# Side-chain changes in a minibinder against an ArnR1-like winged helix protein

The surface covered by this binder combines an acidic stretch near the target's N-terminus, a loop bearing exposed hydrophobic side chains, and one face of a helix near the C-terminus. The target is an ArnR1-like winged helix-turn-helix domain-containing protein from Methanosarcinales, and the sequence used may be just one domain of it.

Target sequence: MEEDYDELDDLIMQKPSEGDRVRMEHEMLDKAASHPIRRQIVISIGVFGKAEAGIKAEVETDDNTLKYHMDFLKNANIVVIKEDLFRLTDSGVDMLASIKSHKE

Starting design, an 83-residue minibinder: SEEEEKEKIVKKLEDQSEKLKKNPESPEEFQKIIDLFKELKKKFPEDLRTVFRYFYKLYKPYYKIWKKKDPELYEELKNLLKN

Predicted structure:
Amino acid sequence: MEEDYDELDDLIMQKPSEGDRVRMEHEMLDKAASHPIRRQIVISIGVFGKAEAGIKAEVETDDNTLKYHMDFLKNANIVVIKEDLFRLTDSGVDMLASIKSHKE
Amino acid sequence: SEEEEKEKIVKKLEDQSEKLKKNPESPEEFQKIIDLFKELKKKFPEDLRTVFRYFYKLYKPYYKIWKKKDPELYEELKNLLKN
């Protein structure tokens, strides 16, 4: 049995090893994307990353609410902090793409 | 500025990917996408993989037809990620 394999998939896409893991990952991303503030945070960070001040300027909510949802995203491995920038992980990029796809 | 230039490239990629979606067998439209990713690699190599993953997730069926239609051009796209 030969799968329709493309080297590009390996270069750019994480390959979950099993169907159960893929389903659980999709369910976590769906849950993360269910809240409008978390969607706004991911959109604000974008593919290039953004400093905290920029995120606060674009996601107009109070500091406690922002911290709560940002902690959720960090714990879900959707967002990381590197060199004082918030950046999207591969999962975060997938969430951003899902948000864009839903609006179109 | 650097941020404006990055955002302009991404906007062009979005517009061009939508054109390819409307005209999926156009080599001209696919070549323009490759040229934009080459520009991104040249100017902002550290962002190439992340931006490519975003667009690949959104437009995968429209990029993958080129594996058969023009394998040399598709290989050019893959080679951008191998550095």

All structures and outcomes here came from computational prediction, and real binding may differ.

The binder's helix 3 ran across the site, with helix 1 beside the target's Phe48 and helices 4 and 5 along the N-terminal stretch. Each variant was built on the best design so far, called the current lead, and compared with it.

## T50F

The binder's Thr50, in helix 3, rested against the target's Val47. The predicted effect of T50F was strongly unfavorable for binding, and the change was dropped. The new ring met the target's Val93 instead of Val47, and the binder's Arg49 stopped packing against the target's Ile12. The position probably has too little room for a large aromatic group.

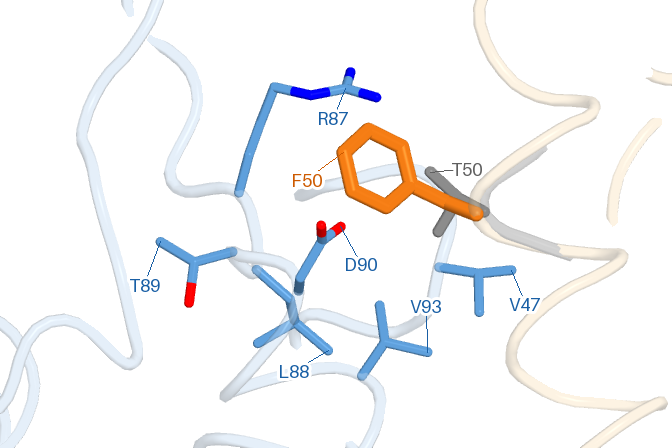
T50F beside the target's Val47, Asp90 and Val93, with the old side chain gray, the new one orange and target residues blue. The close-ups each come from a single predicted structure, whose polar contacts are dashed; only those that persist from model to model count as bonds in the text.

## K78W

In helix 5, the binder's Lys78 formed a salt bridge with the target's Glu7 and touched Leu8. The K78W variant's predicted binding paralleled that of the current lead, which stayed in place. Tryptophan lay across the target's Glu7, Leu8 and Leu11. The binder's Lys82 also lost its bridge to Glu7, while Lys67 gained one. Added hydrophobic contact may have roughly offset the lost charge pairing.

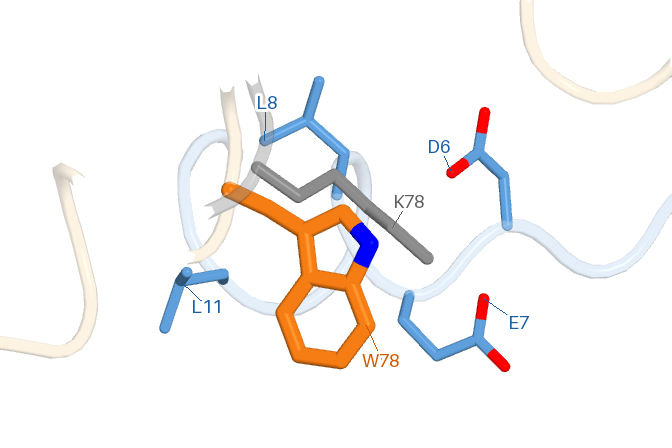
K78W with the target's Glu7, Leu8 and Leu11.

## K57Y

The binder's Lys57, in helix 3, lay against the target's Met13, Asp94 and Ala97. The K57Y variant was predicted to lose affinity and was set aside. Tyrosine kept Asp94 and Ala97 and reached Ser98, but left Met13. A flexible, positive side chain seems better suited to lying between the methionine and the acidic Asp94.

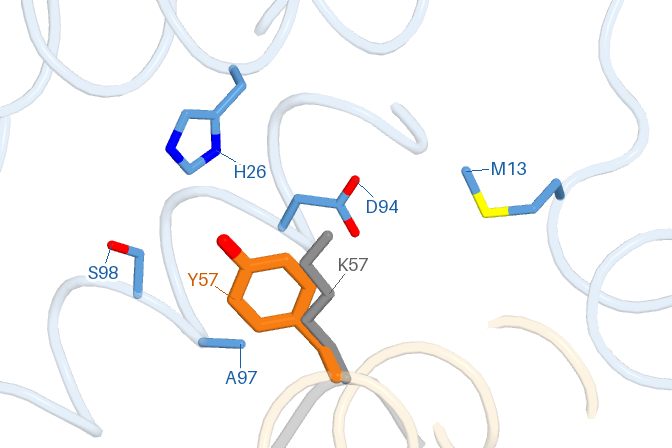
K57Y with the target's Met13, Asp94, Ala97 and Ser98.

## V51L

Val51, in the binder's helix 3, touched both Val47 and Phe48 in the target's loop. In the model, the V51L variant engaged the target less strongly than the current lead did, so valine stayed. Leucine reached only Val47, and the binder's Asp47 and Thr50 lost their own contacts with the loop, although its Glu7 gained one. The longer side chain probably disturbed a close fit.

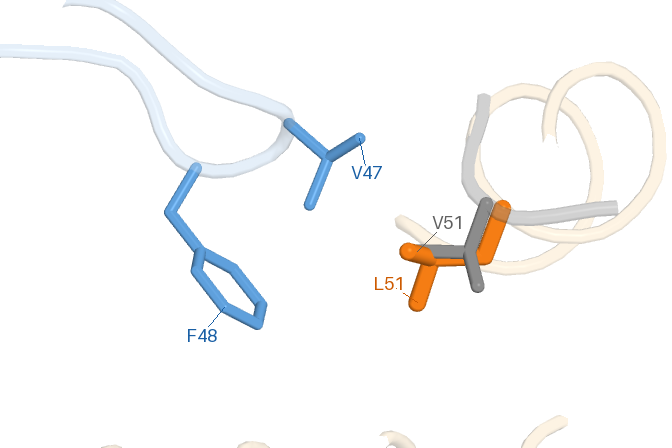
V51L with the target's Val47 and Phe48.

## K6W

The binder's Lys6, in helix 1, leaned on the target's Phe48. Relative to the current lead, K6W was predicted to bind far worse, and it was discarded. The model could not place this variant on the target with confidence, so there were no dependable contacts to interpret. Crowding by the bulky ring is one possibility.

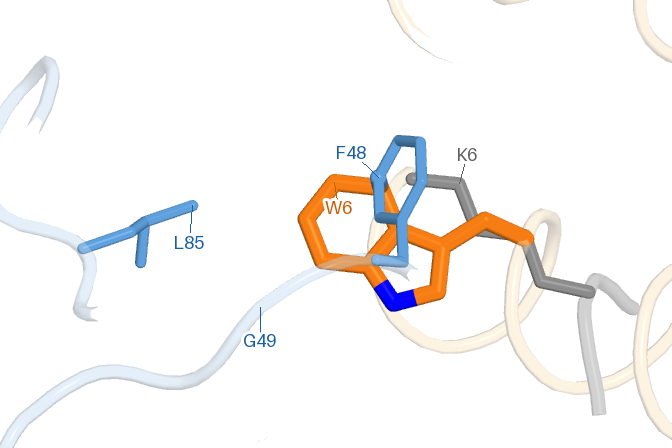
K6W near the target's Phe48, Gly49 and Leu85.

## V51I and Y74H

This variant changed the binder's Val51, against the target's Val47 and Phe48, and Tyr74 in helix 5, which touched the target's Asp6 and Leu8 and hydrogen-bonded to Asp6. The computed effect was unfavorable for binding, and neither change was kept.

Isoleucine retained both loop contacts. Histidine preserved the hydrogen bond and the Leu8 contact but no longer packed against Asp6. Elsewhere, the binder's Lys60 lost its salt bridge to the target's Asp9. Extra bulk at 51 or a smaller ring at 74 could have been responsible.

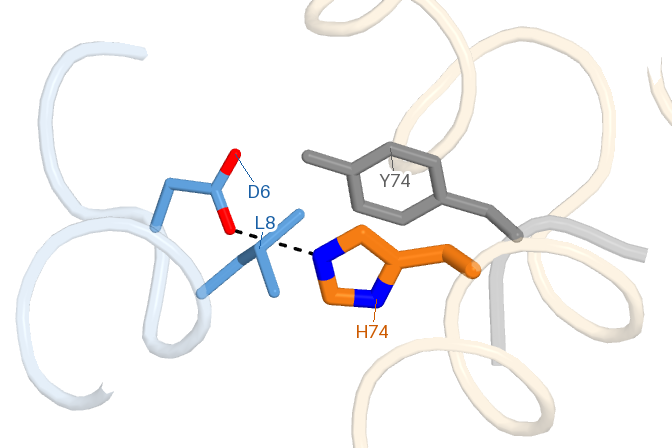
Y74H with the target's Asp6 and Leu8.

## D47E and R53K

Both changes fell in the binder's helix 3. Asp47 touched the target's Phe48. Arg53 hydrogen-bonded to the backbone of the target's Ile12, lay against Ile12, Asp90 and Val93, and formed salt bridges with Asp90 and Asp94. The variant's predicted binding underperformed the current lead, and it was not pursued.

Glutamate kept Phe48 and added a salt bridge to the target's Arg87. Lysine still bridged to Asp94 but lost Ile12 and the Asp90 bridge. Its single amine probably could not replace arginine's broad guanidinium group, though the pairing leaves the cause uncertain.

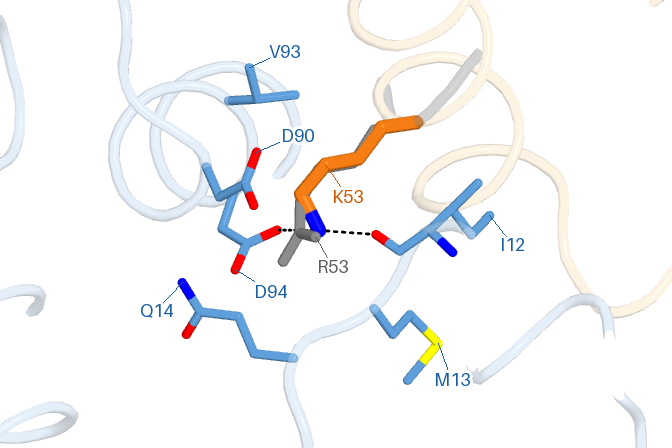
R53K with the target's Ile12, Asp90, Val93 and Asp94.

## L58R and K67S

The binder's Leu58, in helix 3, contacted the target's Ala97, Lys100 and Ser101, while Lys67, in helix 4, hydrogen-bonded to the backbone of the target's Tyr5. The variant was predicted to gain affinity and became the current lead, carrying both changes forward.

Arginine stayed against Ala97 and Lys100, serine made no lasting contact, and the binder's Lys64 lost its salt bridge to the target's Asp6. These contacts do not account for the gain, and neither change can be credited alone.

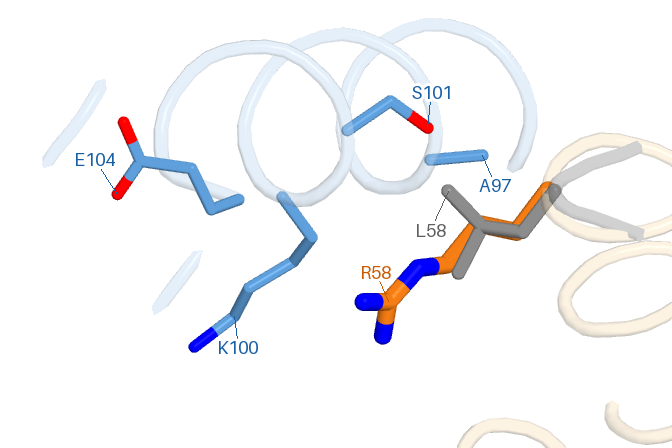
L58R with the target's Ala97, Lys100, Ser101 and Glu104.

## K6L and K78V

Here the binder gave up Lys6, beside the target's Phe48, and Lys78, which paired with the target's Glu7 and touched Leu8. The modelled variant engaged the target far less strongly than the current lead did, and both lysines were retained.

Leucine still met Phe48, and valine touched Glu7 and Leu8 without a salt bridge. The binder's Asp47 and Val51 lost Phe48, and Thr50 lost Val47. Since K78W had given up the same bridge harmlessly, the loosened fit around the loop is a plausible cause, but neither change was tested alone.

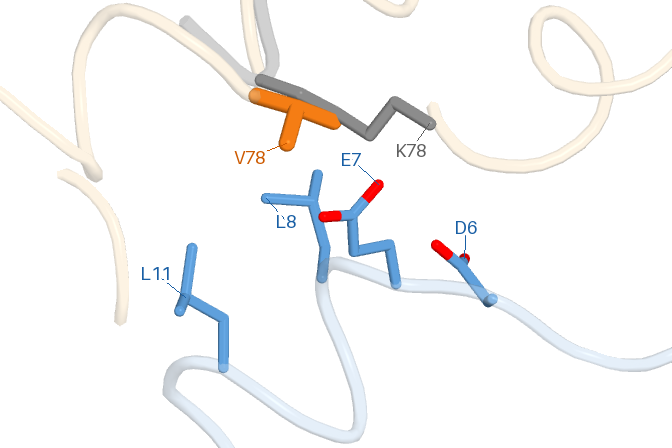
K78V with the target's Glu7, Leu8 and Leu11.

## K6G

This change removed the side chain of the binder's Lys6, which rested on the target's Phe48. Relative to the current lead, K6G was predicted to bind about the same, and it was not adopted. Glycine only grazed Phe48, suggesting that the lysine's contact contributed little.

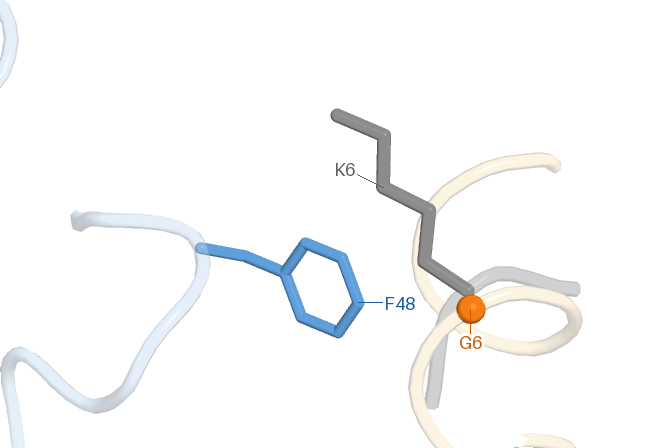
K6G with the target's Phe48.

## K60N

The binder's Lys60, in the loop after helix 3, formed a salt bridge with the target's Asp9. The predicted effect of K60N was favorable for binding, and this variant became the current lead.

Asparagine had no persistent contact with the target. Elsewhere, the binder's Lys57 gained a salt bridge to the target's Asp94 and the binder's Glu7 reached Phe48, while some packing by Tyr56, Lys57 and Lys64 was lost. The benefit may have been indirect, perhaps through the shape of the binder's loop.

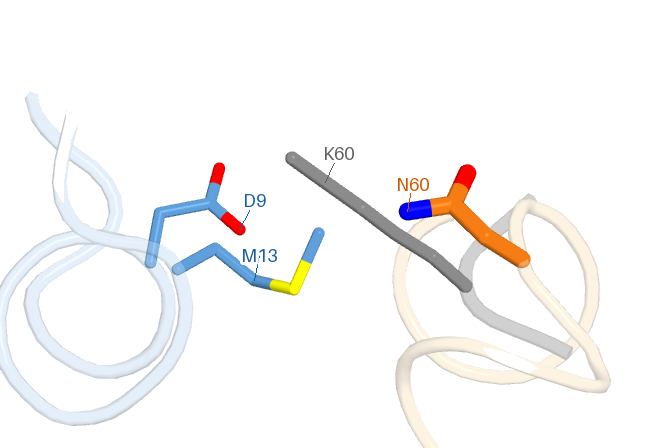
K60N with the target's Asp9 and Met13.

## V10F

In helix 1, the binder's Val10 touched the target's Phe48. The V10F variant's predicted binding outperformed the current lead, which it replaced. Phenylalanine kept Phe48 and also reached Val47, with no contacts lost elsewhere. The ring probably filled available space and buried more of this hydrophobic loop.

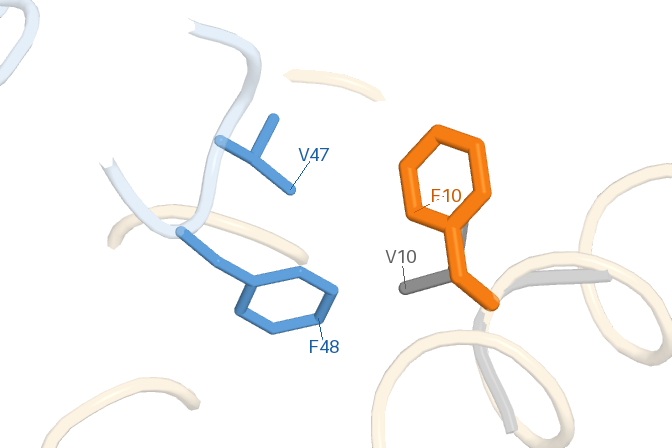
V10F with the target's Val47 and Phe48.

## R53Y

The binder's Arg53 still linked the target's Ile12 backbone to Asp90 and Asp94 and lay against Val93. The R53Y variant was predicted to lose affinity, so arginine stayed. Tyrosine touched all of these residues and hydrogen-bonded to Asp94, but the salt bridges and the backbone hydrogen bond were gone. Filling this acidic spot was apparently no substitute for arginine's charge and hydrogen bonding.

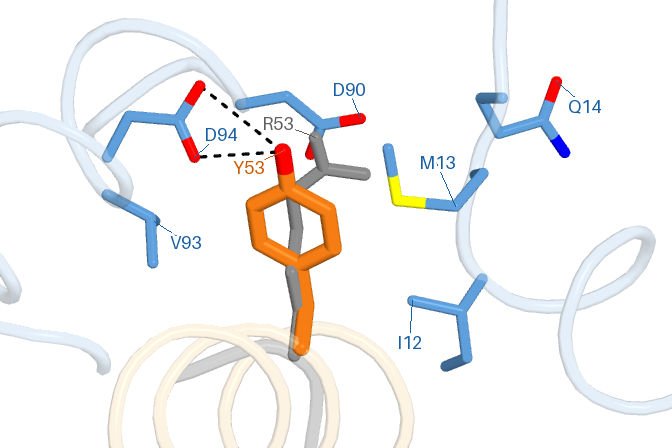
R53Y with the target's Ile12, Asp90, Val93 and Asp94.

## L81V

In the current lead, Leu81 of helix 5 sat against the target's Leu8 and Ile12. The L81V variant was expected to engage the target about as strongly as the current lead did, and leucine was kept. Valine merely brushed the target's Leu11, while the binder's Leu77 came into contact with Leu8. That neighbor may have compensated for the shorter side chain.

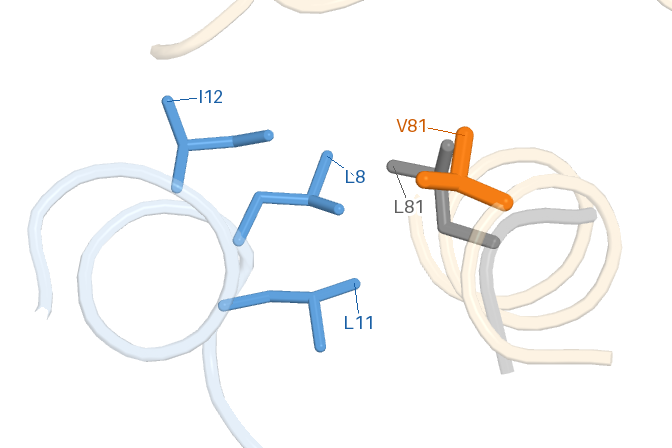
L81V with the target's Leu8, Leu11 and Ile12.

## R53W and Y74F

This variant replaced the binder's Arg53, which bonded to the target's Ile12 backbone, Asp90 and Asp94, and Tyr74, which hydrogen-bonded to the target's Asp6 and touched Leu8. Relative to the current lead, it was predicted to bind far worse, and both changes were dropped.

Tryptophan lay against Ile12, Met13 and Val93 with none of arginine's polar bonds. Phenylalanine, lacking the hydroxyl, kept only Leu8. Removing partners for the target's aspartates at both positions probably hurt, though the share of each is unknown.

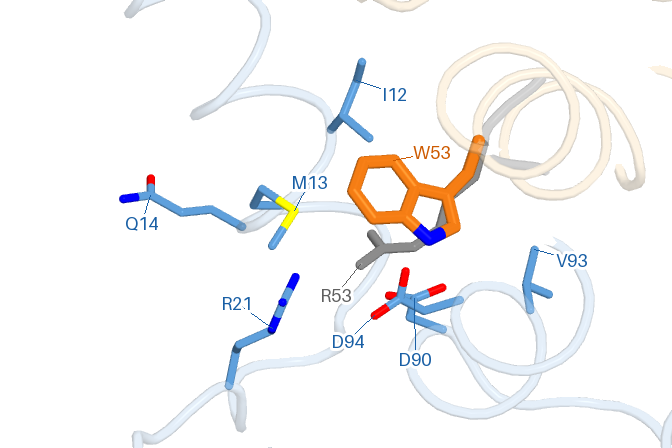
R53W with the target's Ile12, Met13, Asp90, Val93 and Asp94.

## F52L and Y54E

In helix 3, the binder's Phe52 covered the target's Leu8 and Ile12, and Tyr54 spanned the target's Val47, Leu96, Ala97 and Lys100. The computed effect of the pair was strongly unfavorable for binding, and the current lead stood.

Leucine held only Ile12. Glutamate sat among Val47, Val93, Leu96 and Ala97, a largely nonpolar setting where burying a charge is costly. That mismatch and the reduced coverage of Leu8 may both have contributed.

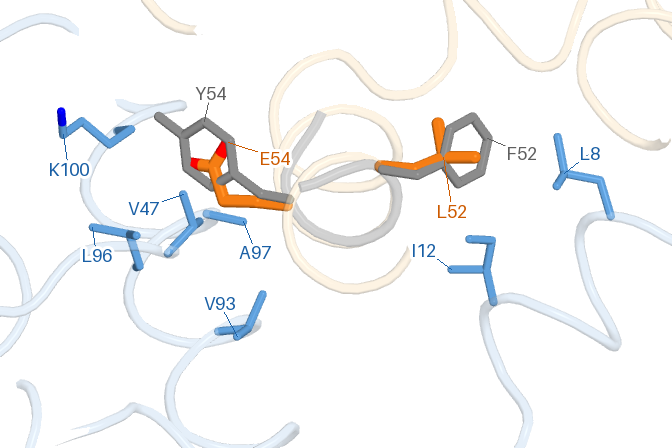
F52L and Y54E with the target's Leu8, Ile12, Val47, Val93, Leu96 and Ala97.

## K6R

The binder's Lys6 still lay against the target's Phe48. The K6R variant's predicted binding matched the current lead, and lysine remained. Arginine kept the Phe48 contact, although the binder's Val51 lost the target's Val47. Like lysine, it is flexible and can probably point its charge toward solvent.

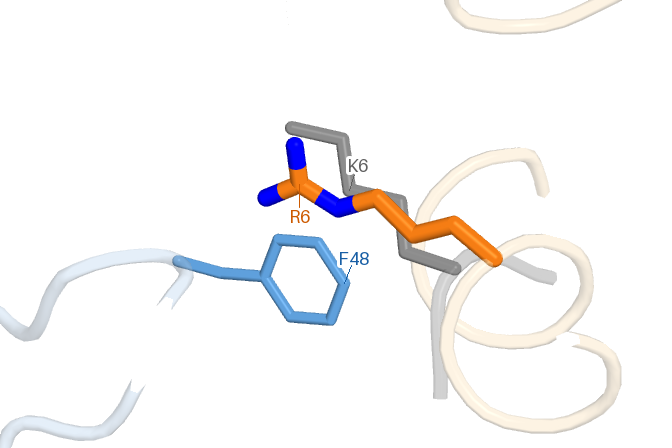
K6R with the target's Phe48.

## The final design

The best design overall carried V10F, L58R, K60N and K67S. It was predicted to bind far better than the starting design, and its interface was modelled with confidence.

Final sequence: SEEEEKEKIFKKLEDQSEKLKKNPESPEEFQKIIDLFKELKKKFPEDLRTVFRYFYKRYNPYYKIWSKKDPELYEELKNLLKN

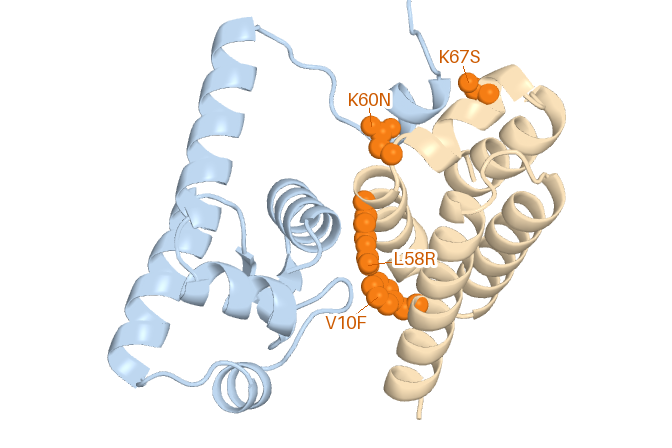
The final complex, with the target pale blue, the binder pale orange and side chains that differ from the start as orange spheres.

## What this target wants from a binder

The predictions favor an interface centered on helix 3. Arginine at binder position 53 joined the target's Ile12 backbone to Asp90 and Asp94, and every variant replacing it fared worse. Lysine was preferred to tyrosine at 57, beside Asp94. The results also support keeping Phe52 and Tyr54 over the hydrophobic patches and Tyr74 against the target's Asp6, although these were changed only in pairs.

Around the target's Val47 and Phe48, the predictions favor an aromatic ring at binder position 10 and compact side chains at 50 and 51. Position 6 accepted lysine, arginine or glycine, whereas variants with tryptophan or leucine there fared much worse.

The periphery was more forgiving: tryptophan at 78 and valine at 81 were tolerated, asparagine was favored at 60, and Arg58 with Ser67 helped as a pair. The predictions argue against crowding the target's loop, removing partners for Asp90 and Asp94, and, more tentatively, placing a negative charge against Leu96 and Ala97.